The starting design is a helical minibinder of 63 residues, set against the bacterial ribosomal RNA large subunit methyltransferase H.

Target sequence: MNIVLLCMGKTQEPYLREGILEYEKRLIRYVGYKRLELPDLKNTSSLSCDQIKEKEGLLLLKNVKDSDHLVLFDEKGSTFTSKQMSYQIEQHMQKGTRNLVFAIGGAFGFSLPVRQRADAIWSLSSLTFPHQLVRLLCIEQLYRCLTIIKGEAYHHQ

Starting design: MSKEAEEALAIIKRLNAGDLSREEQEELVKQVVKLLVKILKKGEMPDFEYVLQELKDWLQKNQ

Predicted complex (target, then binder):
Amino acid sequence: MNIVLLCMGKTQEPYLREGILEYEKRLIRYVGYKRLELPDLKNTSSLSCDQIKEKEGLLLLKNVKDSDHLVLFDEKGSTFTSKQMSYQIEQHMQKGTRNLVFAIGGAFGFSLPVRQRADAIWSLSSLTFPHQLVRLLCIEQLYRCLTIIKGEAYHHQ
Amino acid sequence: MSKEAEEALAIIKRLNAGDLSREEQEELVKQVVKLLVKILKKGEMPDFEYVLQELKDWLQKNQ
Repeated sequence: MNIVLLCMGKTQEPYLREGILEYEKRLIRYVGYKRLELPDLKNTSSLSCDQIKEKEGLLLLKNVKDSDHLVLFDEKGSTFTSKQMSYQIEQHMQKGTRNLVFAIGGAFGFSLPVRQRADAIWSLSSLTFPHQLVRLLCIEQLYRCLTIIKGEAYHHQ
Repeated sequence: MSKEAEEALAIIKRLNAGDLSREEQEELVKQVVKLLVKILKKGEMPDFEYVLQELKDWLQKNQ
């Protein structure tokens, strides 16, 4: 099984890039993994939030295969403990899911077509953070889940 | 405990005081995350895990 972190837009802040890279070094020891950062939209100053979400959604879905299991990280998604989330990931490993794709949208969230395509929607927090901070939190959570699956000491419940 | 971890916990204590605007909360969370990345790069994993859990606990309480 491979995990794909699918991000709408490039990670802007150097400290976020550094933190993400540090966790990715750890993550690749447990699972096939990649991060795919889609290009930022251009000329958005005249677009509404809904127009931006629609354009981002088309680009996101273009990078998702029909066979991919798509999970959205979104504030309105299901909440899990780390143990519950690790169980979900472990079930995908056991049933032979090829690509488990975690999507992180732009600042305005996901379009309806993206939500309709999603196989699941998960939440880390209901707070409004800069959307790129969510990238680091997602990677840390994925790493924590993998350590739980493998029975290592990183996680604390 | 490292200086970065002590500084981050002090910021989380301010977050837990509950008298901040949303904008102030987001700025302080950004500062905690910057400190967490420094701790992580130093390989100080017990401090990292402790501070991260305190931040996560605050995030969940403010849902």

The binder's second helix lies along target Tyr15, Glu18, Gly19, Glu22 and Tyr23, while its third reaches target Phe129, Glu140, Tyr154 and His156. Every structure and binding outcome here is predicted from a model of the interface, not measured. Each trial mutates the parent sequence, meaning the best design so far, and is compared with it.

Q: Binder Met45, in helix 3, rests against target Tyr154. What does M45D do?

A: It outperforms the starting design in silico and becomes the parent sequence. Asp45 forms a salt bridge with target Arg26, and binder Glu49 gains contact with target Arg144. The new charge pair probably explains the gain.

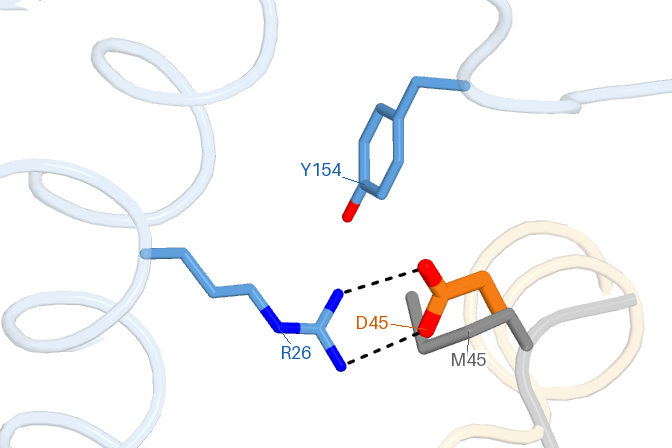
M45D beside target Arg26 and Tyr154, with the old side chain gray, the new one orange and target residues blue. In every panel, a dashed line is a polar contact in that particular model; a bond that most other predictions lack is treated as absent in the text.

Q: Binder Glu26 in helix 2 touches target Phe129, and binder Leu52 in helix 3 touches target Glu140. How does E26Y+L52M fare?

A: The pair underperforms in silico and is dropped. Tyr26 finds no lasting partner, while Met52 meets target Leu137 and Glu140. Losing the Phe129 contact may matter, but this trial cannot separate the mutations.

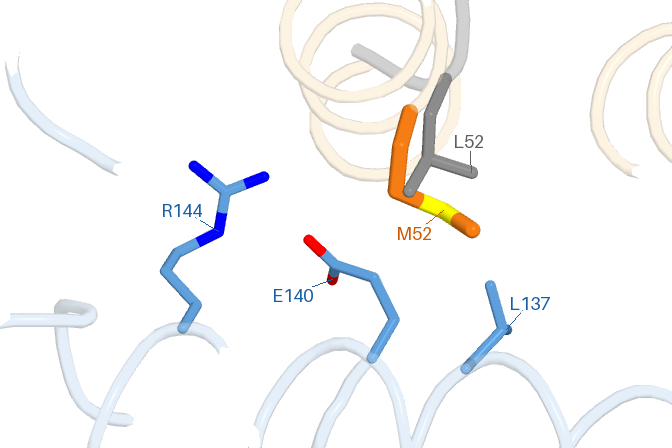
L52M with target Leu137, Glu140 and Arg144.

Q: Binder Leu40, in helix 2, sits against target Gly19, Glu22 and Tyr23, and its backbone hydrogen-bonds to target Arg26. What follows from L40W?

A: In silico it underperforms by a wide margin, so Leu40 stays. The binder can no longer be placed reliably, perhaps because the bulky indole cannot fit against the target helix.

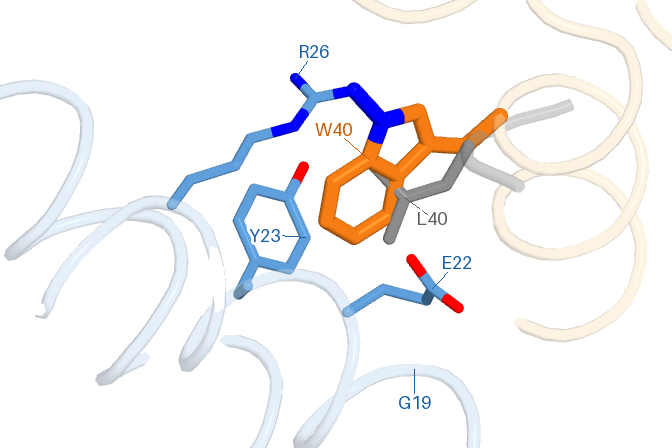
L40W with target Gly19, Glu22, Tyr23 and Arg26.

Q: Binder Lys30, in helix 2, lies against target Tyr15. What is the effect of K30S?

A: This mutation underperforms in silico and is discarded. Ser30 hydrogen-bonds to Tyr15, and binder Glu49 loses its packing against target Arg144. A hydrogen bond apparently cannot replace lysine's long carbon chain against the ring.

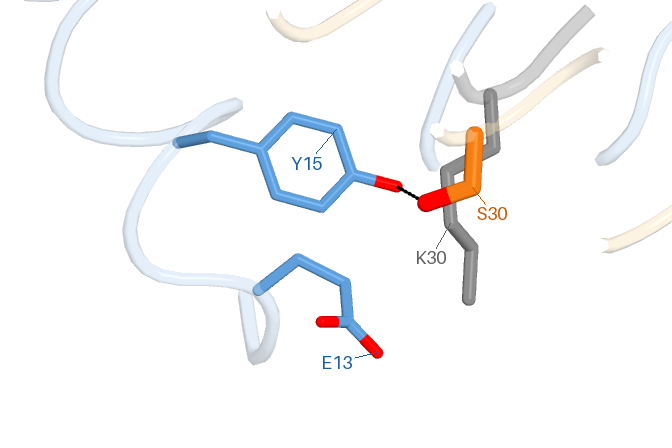
K30S near target Glu13 and Tyr15.

Q: Binder Val29 in helix 2 grazes target Leu133, while binder Trp58 in helix 3 has no consistent target contact. What about V29I+W58F?

A: The variant performs about the same in silico and is not kept. Ile29 just brushes target Pro130 and Phe58 remains unengaged, suggesting that neither position contributes much in this parent sequence.

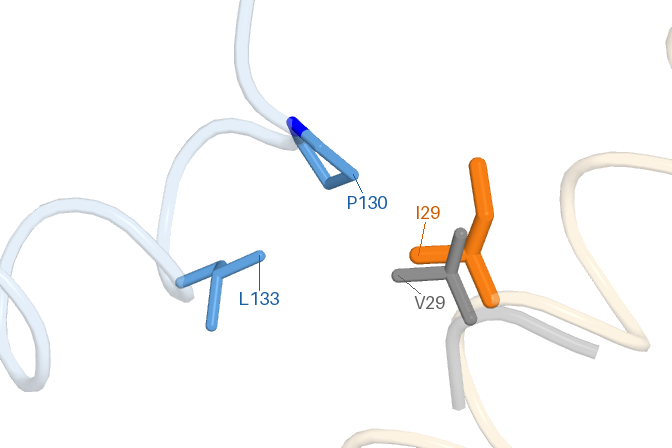
V29I with target Pro130 and Leu133.

Q: Binder Glu26 leans on target Phe129. How does E26F compare?

A: It underperforms in silico, and Glu26 remains. Phe26 only skims target Phe129 and Pro130, and binder Lys30 loses target Tyr15. The added ring seems unable to settle against this target loop.

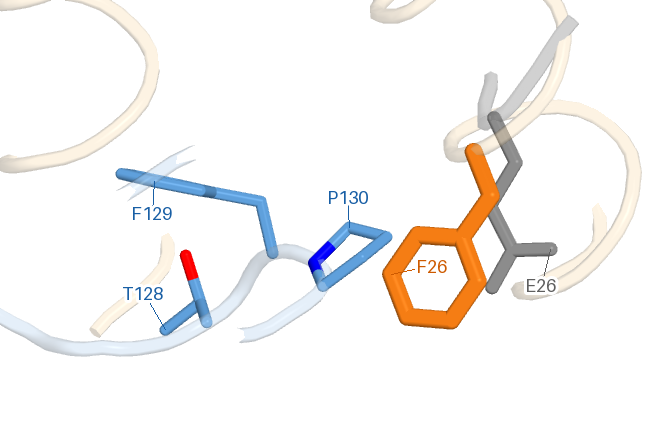
E26F beside target Thr128, Phe129 and Pro130.

Q: In helix 2, binder Glu26 and Lys34 contact target Phe129 and Tyr15, respectively. What happens with E26D+K34D?

A: The combination underperforms badly in silico and is dropped. No dependable placement emerges, so contacts cannot explain the result. Short aspartates may pack poorly against aromatic rings, but neither mutation can be singled out.

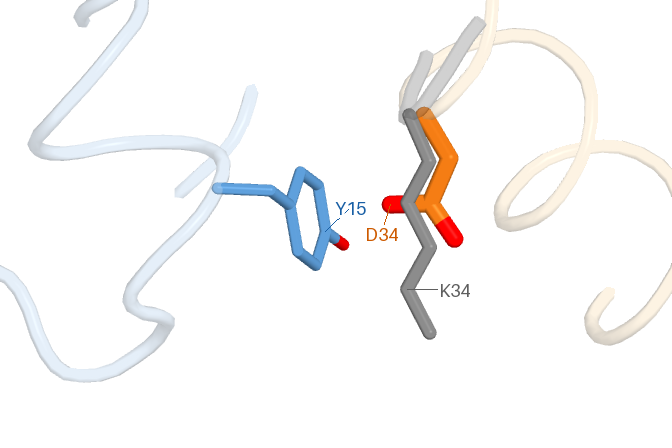
K34D with target Tyr15.

Q: Binder Arg22 in helix 2 lightly touches target Thr128, and binder Tyr50 in helix 3 has no regular partner on the target. What does R22Y+Y50T change?

A: Performance is roughly level in silico, and the parent sequence stands. Neither new side chain holds a target contact, which probably explains the indifference.

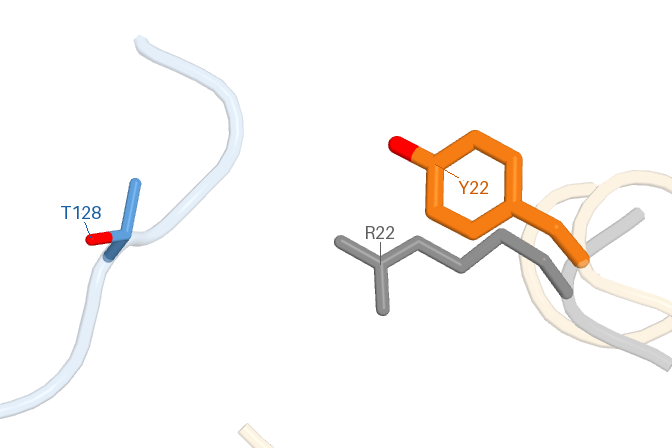
R22Y near target Thr128.

Q: Binder Lys34 rests on target Tyr15. How does K34I fare?

A: It roughly matches the parent sequence in silico and is not adopted. Ile34 still meets Tyr15, so this contact appears to need no positive charge.

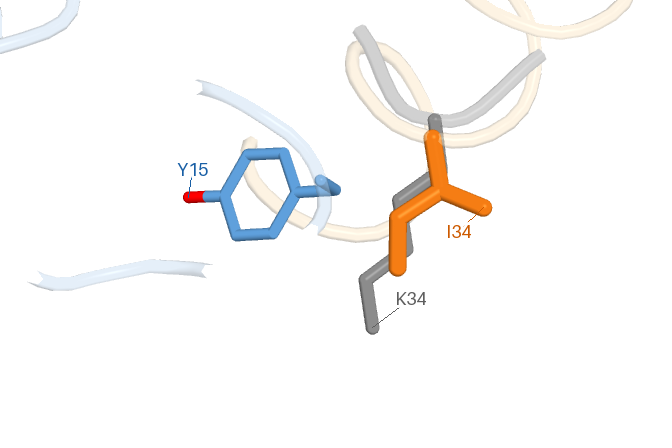
K34I beside target Tyr15.

Q: Binder Leu52 sits against target Glu140. What comes of L52Q?

A: Glutamine underperforms leucine in silico and is rejected. The binder's placement becomes uncertain, leaving no contacts to interpret. Burying a polar amide here may be costly, even beside a charged target residue.

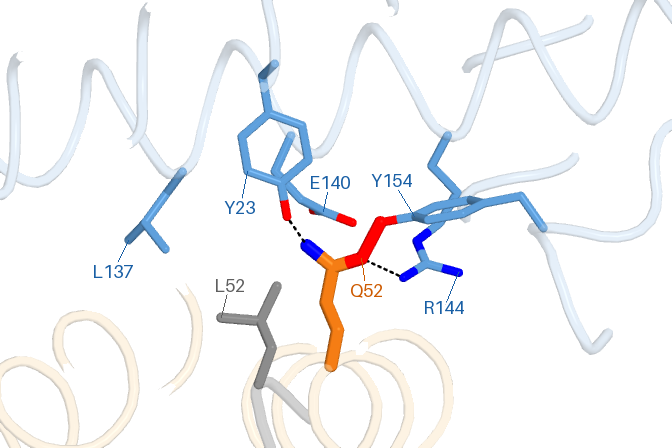
L52Q among target Tyr23, Leu137, Glu140, Arg144 and Tyr154.

Q: Binder Val37 in helix 2 meets target Glu18 and Gly19, and binder Gly43, in a loop, grazes target Arg26. What does V37L+G43W do?

A: Together they underperform in silico, and neither is kept. The binder docks differently, with Leu37 on target Tyr15 and Trp43 on target Glu18, Gly19 and Glu22. Added bulk at either position may force the rearrangement.

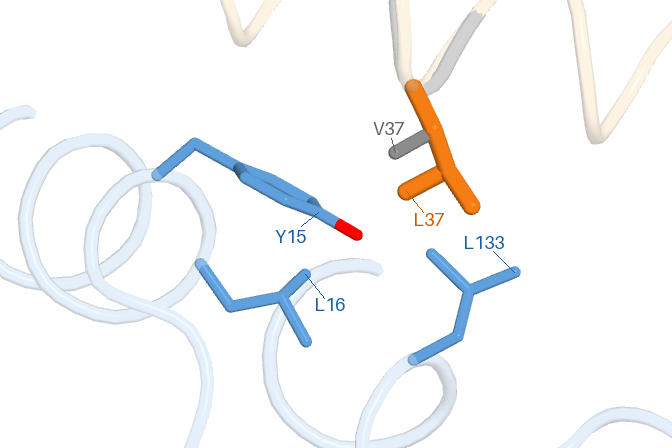
V37L with target Tyr15, Leu16 and Leu133, the old binder laid onto the new pose.

Q: In helix 3, binder Phe48 touches target Tyr23, and binder Leu59 touches target Leu127 and Phe129. How does F48I+L59M compare?

A: It strongly outperforms in silico, and both mutations join M45D in the parent sequence. Ile48 meets target Tyr154, and Met59 lies against target Leu133 and Leu137. Binder Val29 gains target Pro130, binder Val33 trades target Leu133 for Leu136, binder Leu40 trades packing against target Glu22 for Arg26, and binder Val37 loses target Gly19. A smaller side chain at 48 and a flexible one at 59 may seat the helices better, though their separate contributions are unknown.

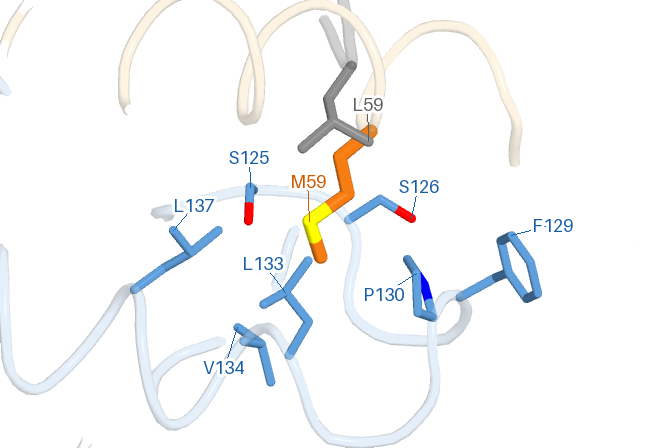
L59M with target residues including Phe129, Pro130, Leu133 and Leu137.

Q: Binder Val37 now contacts target Glu18 and Glu22. What is the effect of V37T?

A: The result is about even in silico, so Val37 stays. Thr37 meets target Glu18 and Gly19, while target Glu22 gains binder Leu40 but loses its salt bridge to binder Lys41. Threonine's valine-like shape probably makes it tolerable.

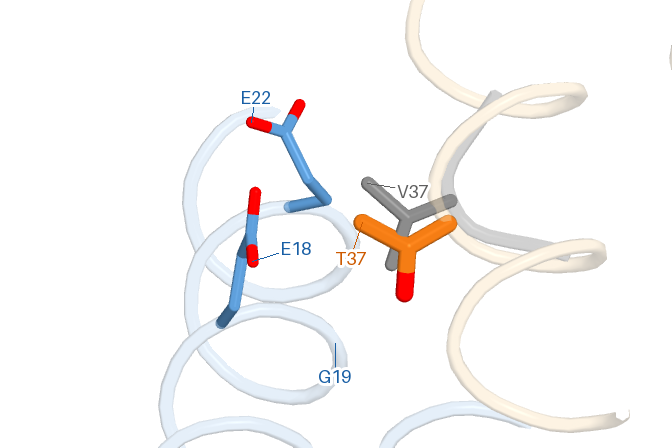
V37T with target Glu18, Gly19 and Glu22.

Q: Binder Glu26 touches target Phe129, while binder Asp45 pairs with target Arg26 and touches target Tyr154. What about E26I+D45E?

A: This variant underperforms in silico and is set aside. The binder shifts: Ile26 meets target Pro130, and Glu45 keeps the salt bridge but not Tyr154. Target Phe129 loses binder Arg22 and Gln25 while gaining binder Val29. Either mutation could have disturbed the fit.

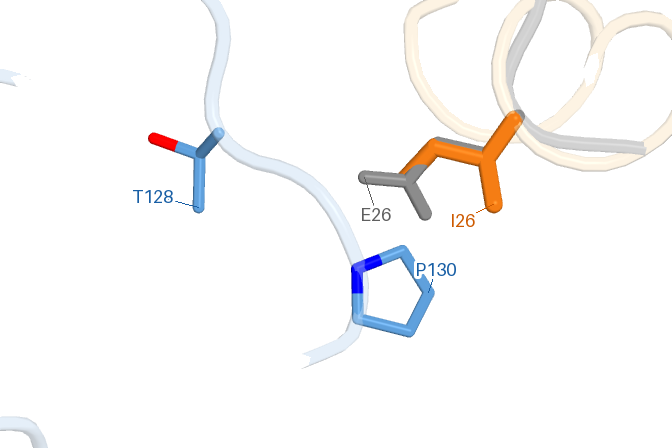
E26I with target Thr128 and Pro130, the old binder laid onto the new pose.

Q: Binder Lys30 still lies on target Tyr15. What does K30R do?

A: Arginine underperforms in silico, so lysine is retained. Arg30 keeps the Tyr15 contact, but binder Lys41 loses its salt bridge to target Glu22. V37T tolerates that same loss, so the contacts offer no clear explanation.

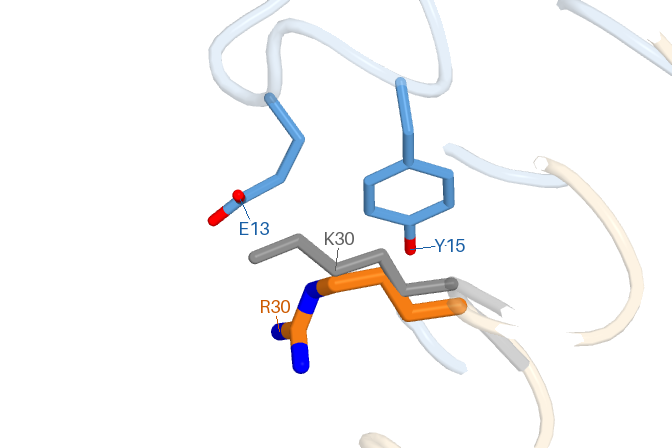
K30R near target Glu13 and Tyr15.

Q: Binder Glu49, in helix 3, forms a salt bridge with target Arg144 and hydrogen-bonds to the backbone of target His156. How does E49A fare?

A: In silico it underperforms, and Glu49 stays. Ala49 touches target Tyr154 and His155 and makes a backbone hydrogen bond to Arg144. These contacts probably cannot make up for the missing carboxylate.

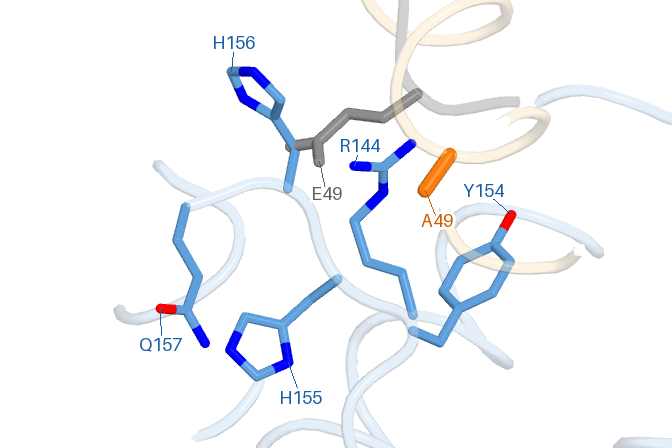
E49A with target Arg144, Tyr154, His155, His156 and Gln157.

Q: Binder Val37 rests against target Glu18 and Glu22, and binder Leu52 against target Glu140. What follows from V37T+L52M?

A: The pair underperforms in silico and is discarded. Thr37 meets target Glu18 and Gly19, and Met52 meets target Tyr23 and Glu140. Because V37T alone is neutral, L52M is the likelier cause, perhaps because branched leucine fits this space better.

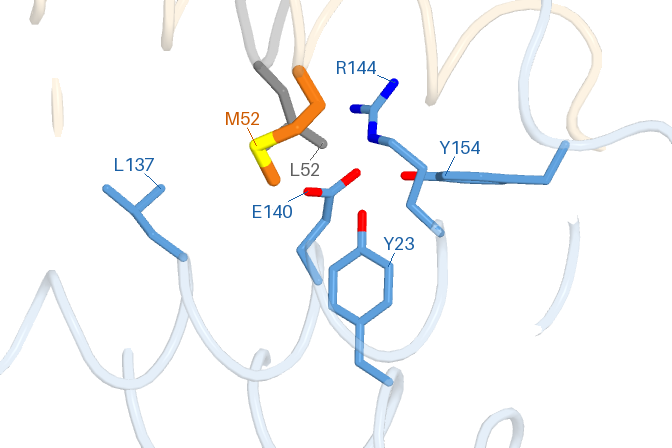
L52M among target Tyr23, Leu137, Glu140, Arg144 and Tyr154.

Q: Binder Glu26 contacts target Phe129. What does E26Y do on its own?

A: It underperforms the parent sequence in silico and is not kept. Tyr26 meets target Pro130 instead, while binder Arg22, Val29 and Val33 lose target Phe129, Pro130 and Leu136, respectively. The ring likely disrupts its neighbors' packing.

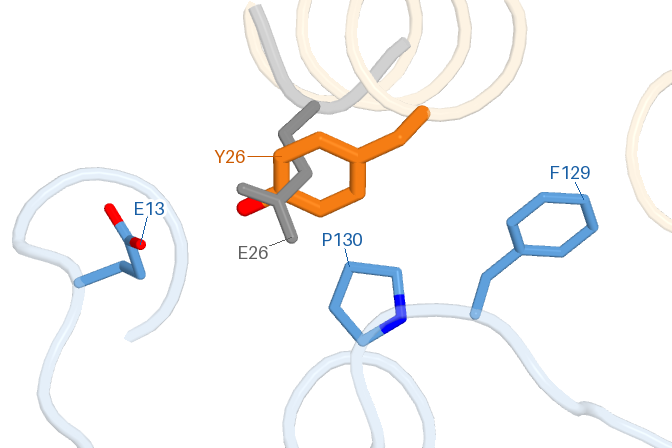
E26Y with target Glu13, Phe129 and Pro130.

The best design overall carries M45D+F48I+L59M. It far outperforms the starting design in silico, and its interface is predicted with confidence.

Final design: MSKEAEEALAIIKRLNAGDLSREEQEELVKQVVKLLVKILKKGEDPDIEYVLQELKDWMQKNQ

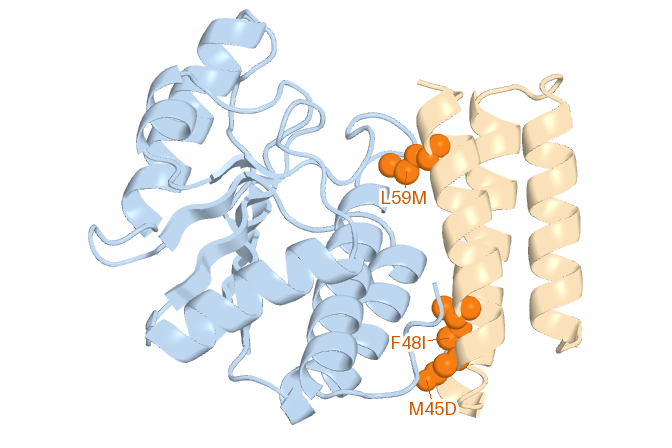
The final complex, with the target pale blue, the binder pale orange and side chains that differ from the start as orange spheres.

Against this target, the predictions favor moderately sized nonpolar side chains flanked by charge pairs. In binder helix 3, Ile48 and Met59, favored as a pair, cover target Tyr154, Leu133 and Leu137, while position 52 prefers leucine. Binder Asp45 and Glu49 supply acids for target Arg26 and Arg144. Binder Lys41 pairs with target Glu18 and Glu22, and binder Lys56 with target Glu140, though neither lysine is tested by mutation.

In binder helix 2, the predictions favor Glu26 against target Phe129, Lys30 against target Tyr15, a small branched residue at 37 and leucine at 40. They disfavor aromatic rings at binder position 26, serine or arginine at 30, tryptophan at 40, alanine at 49, and glutamine or probably methionine at 52.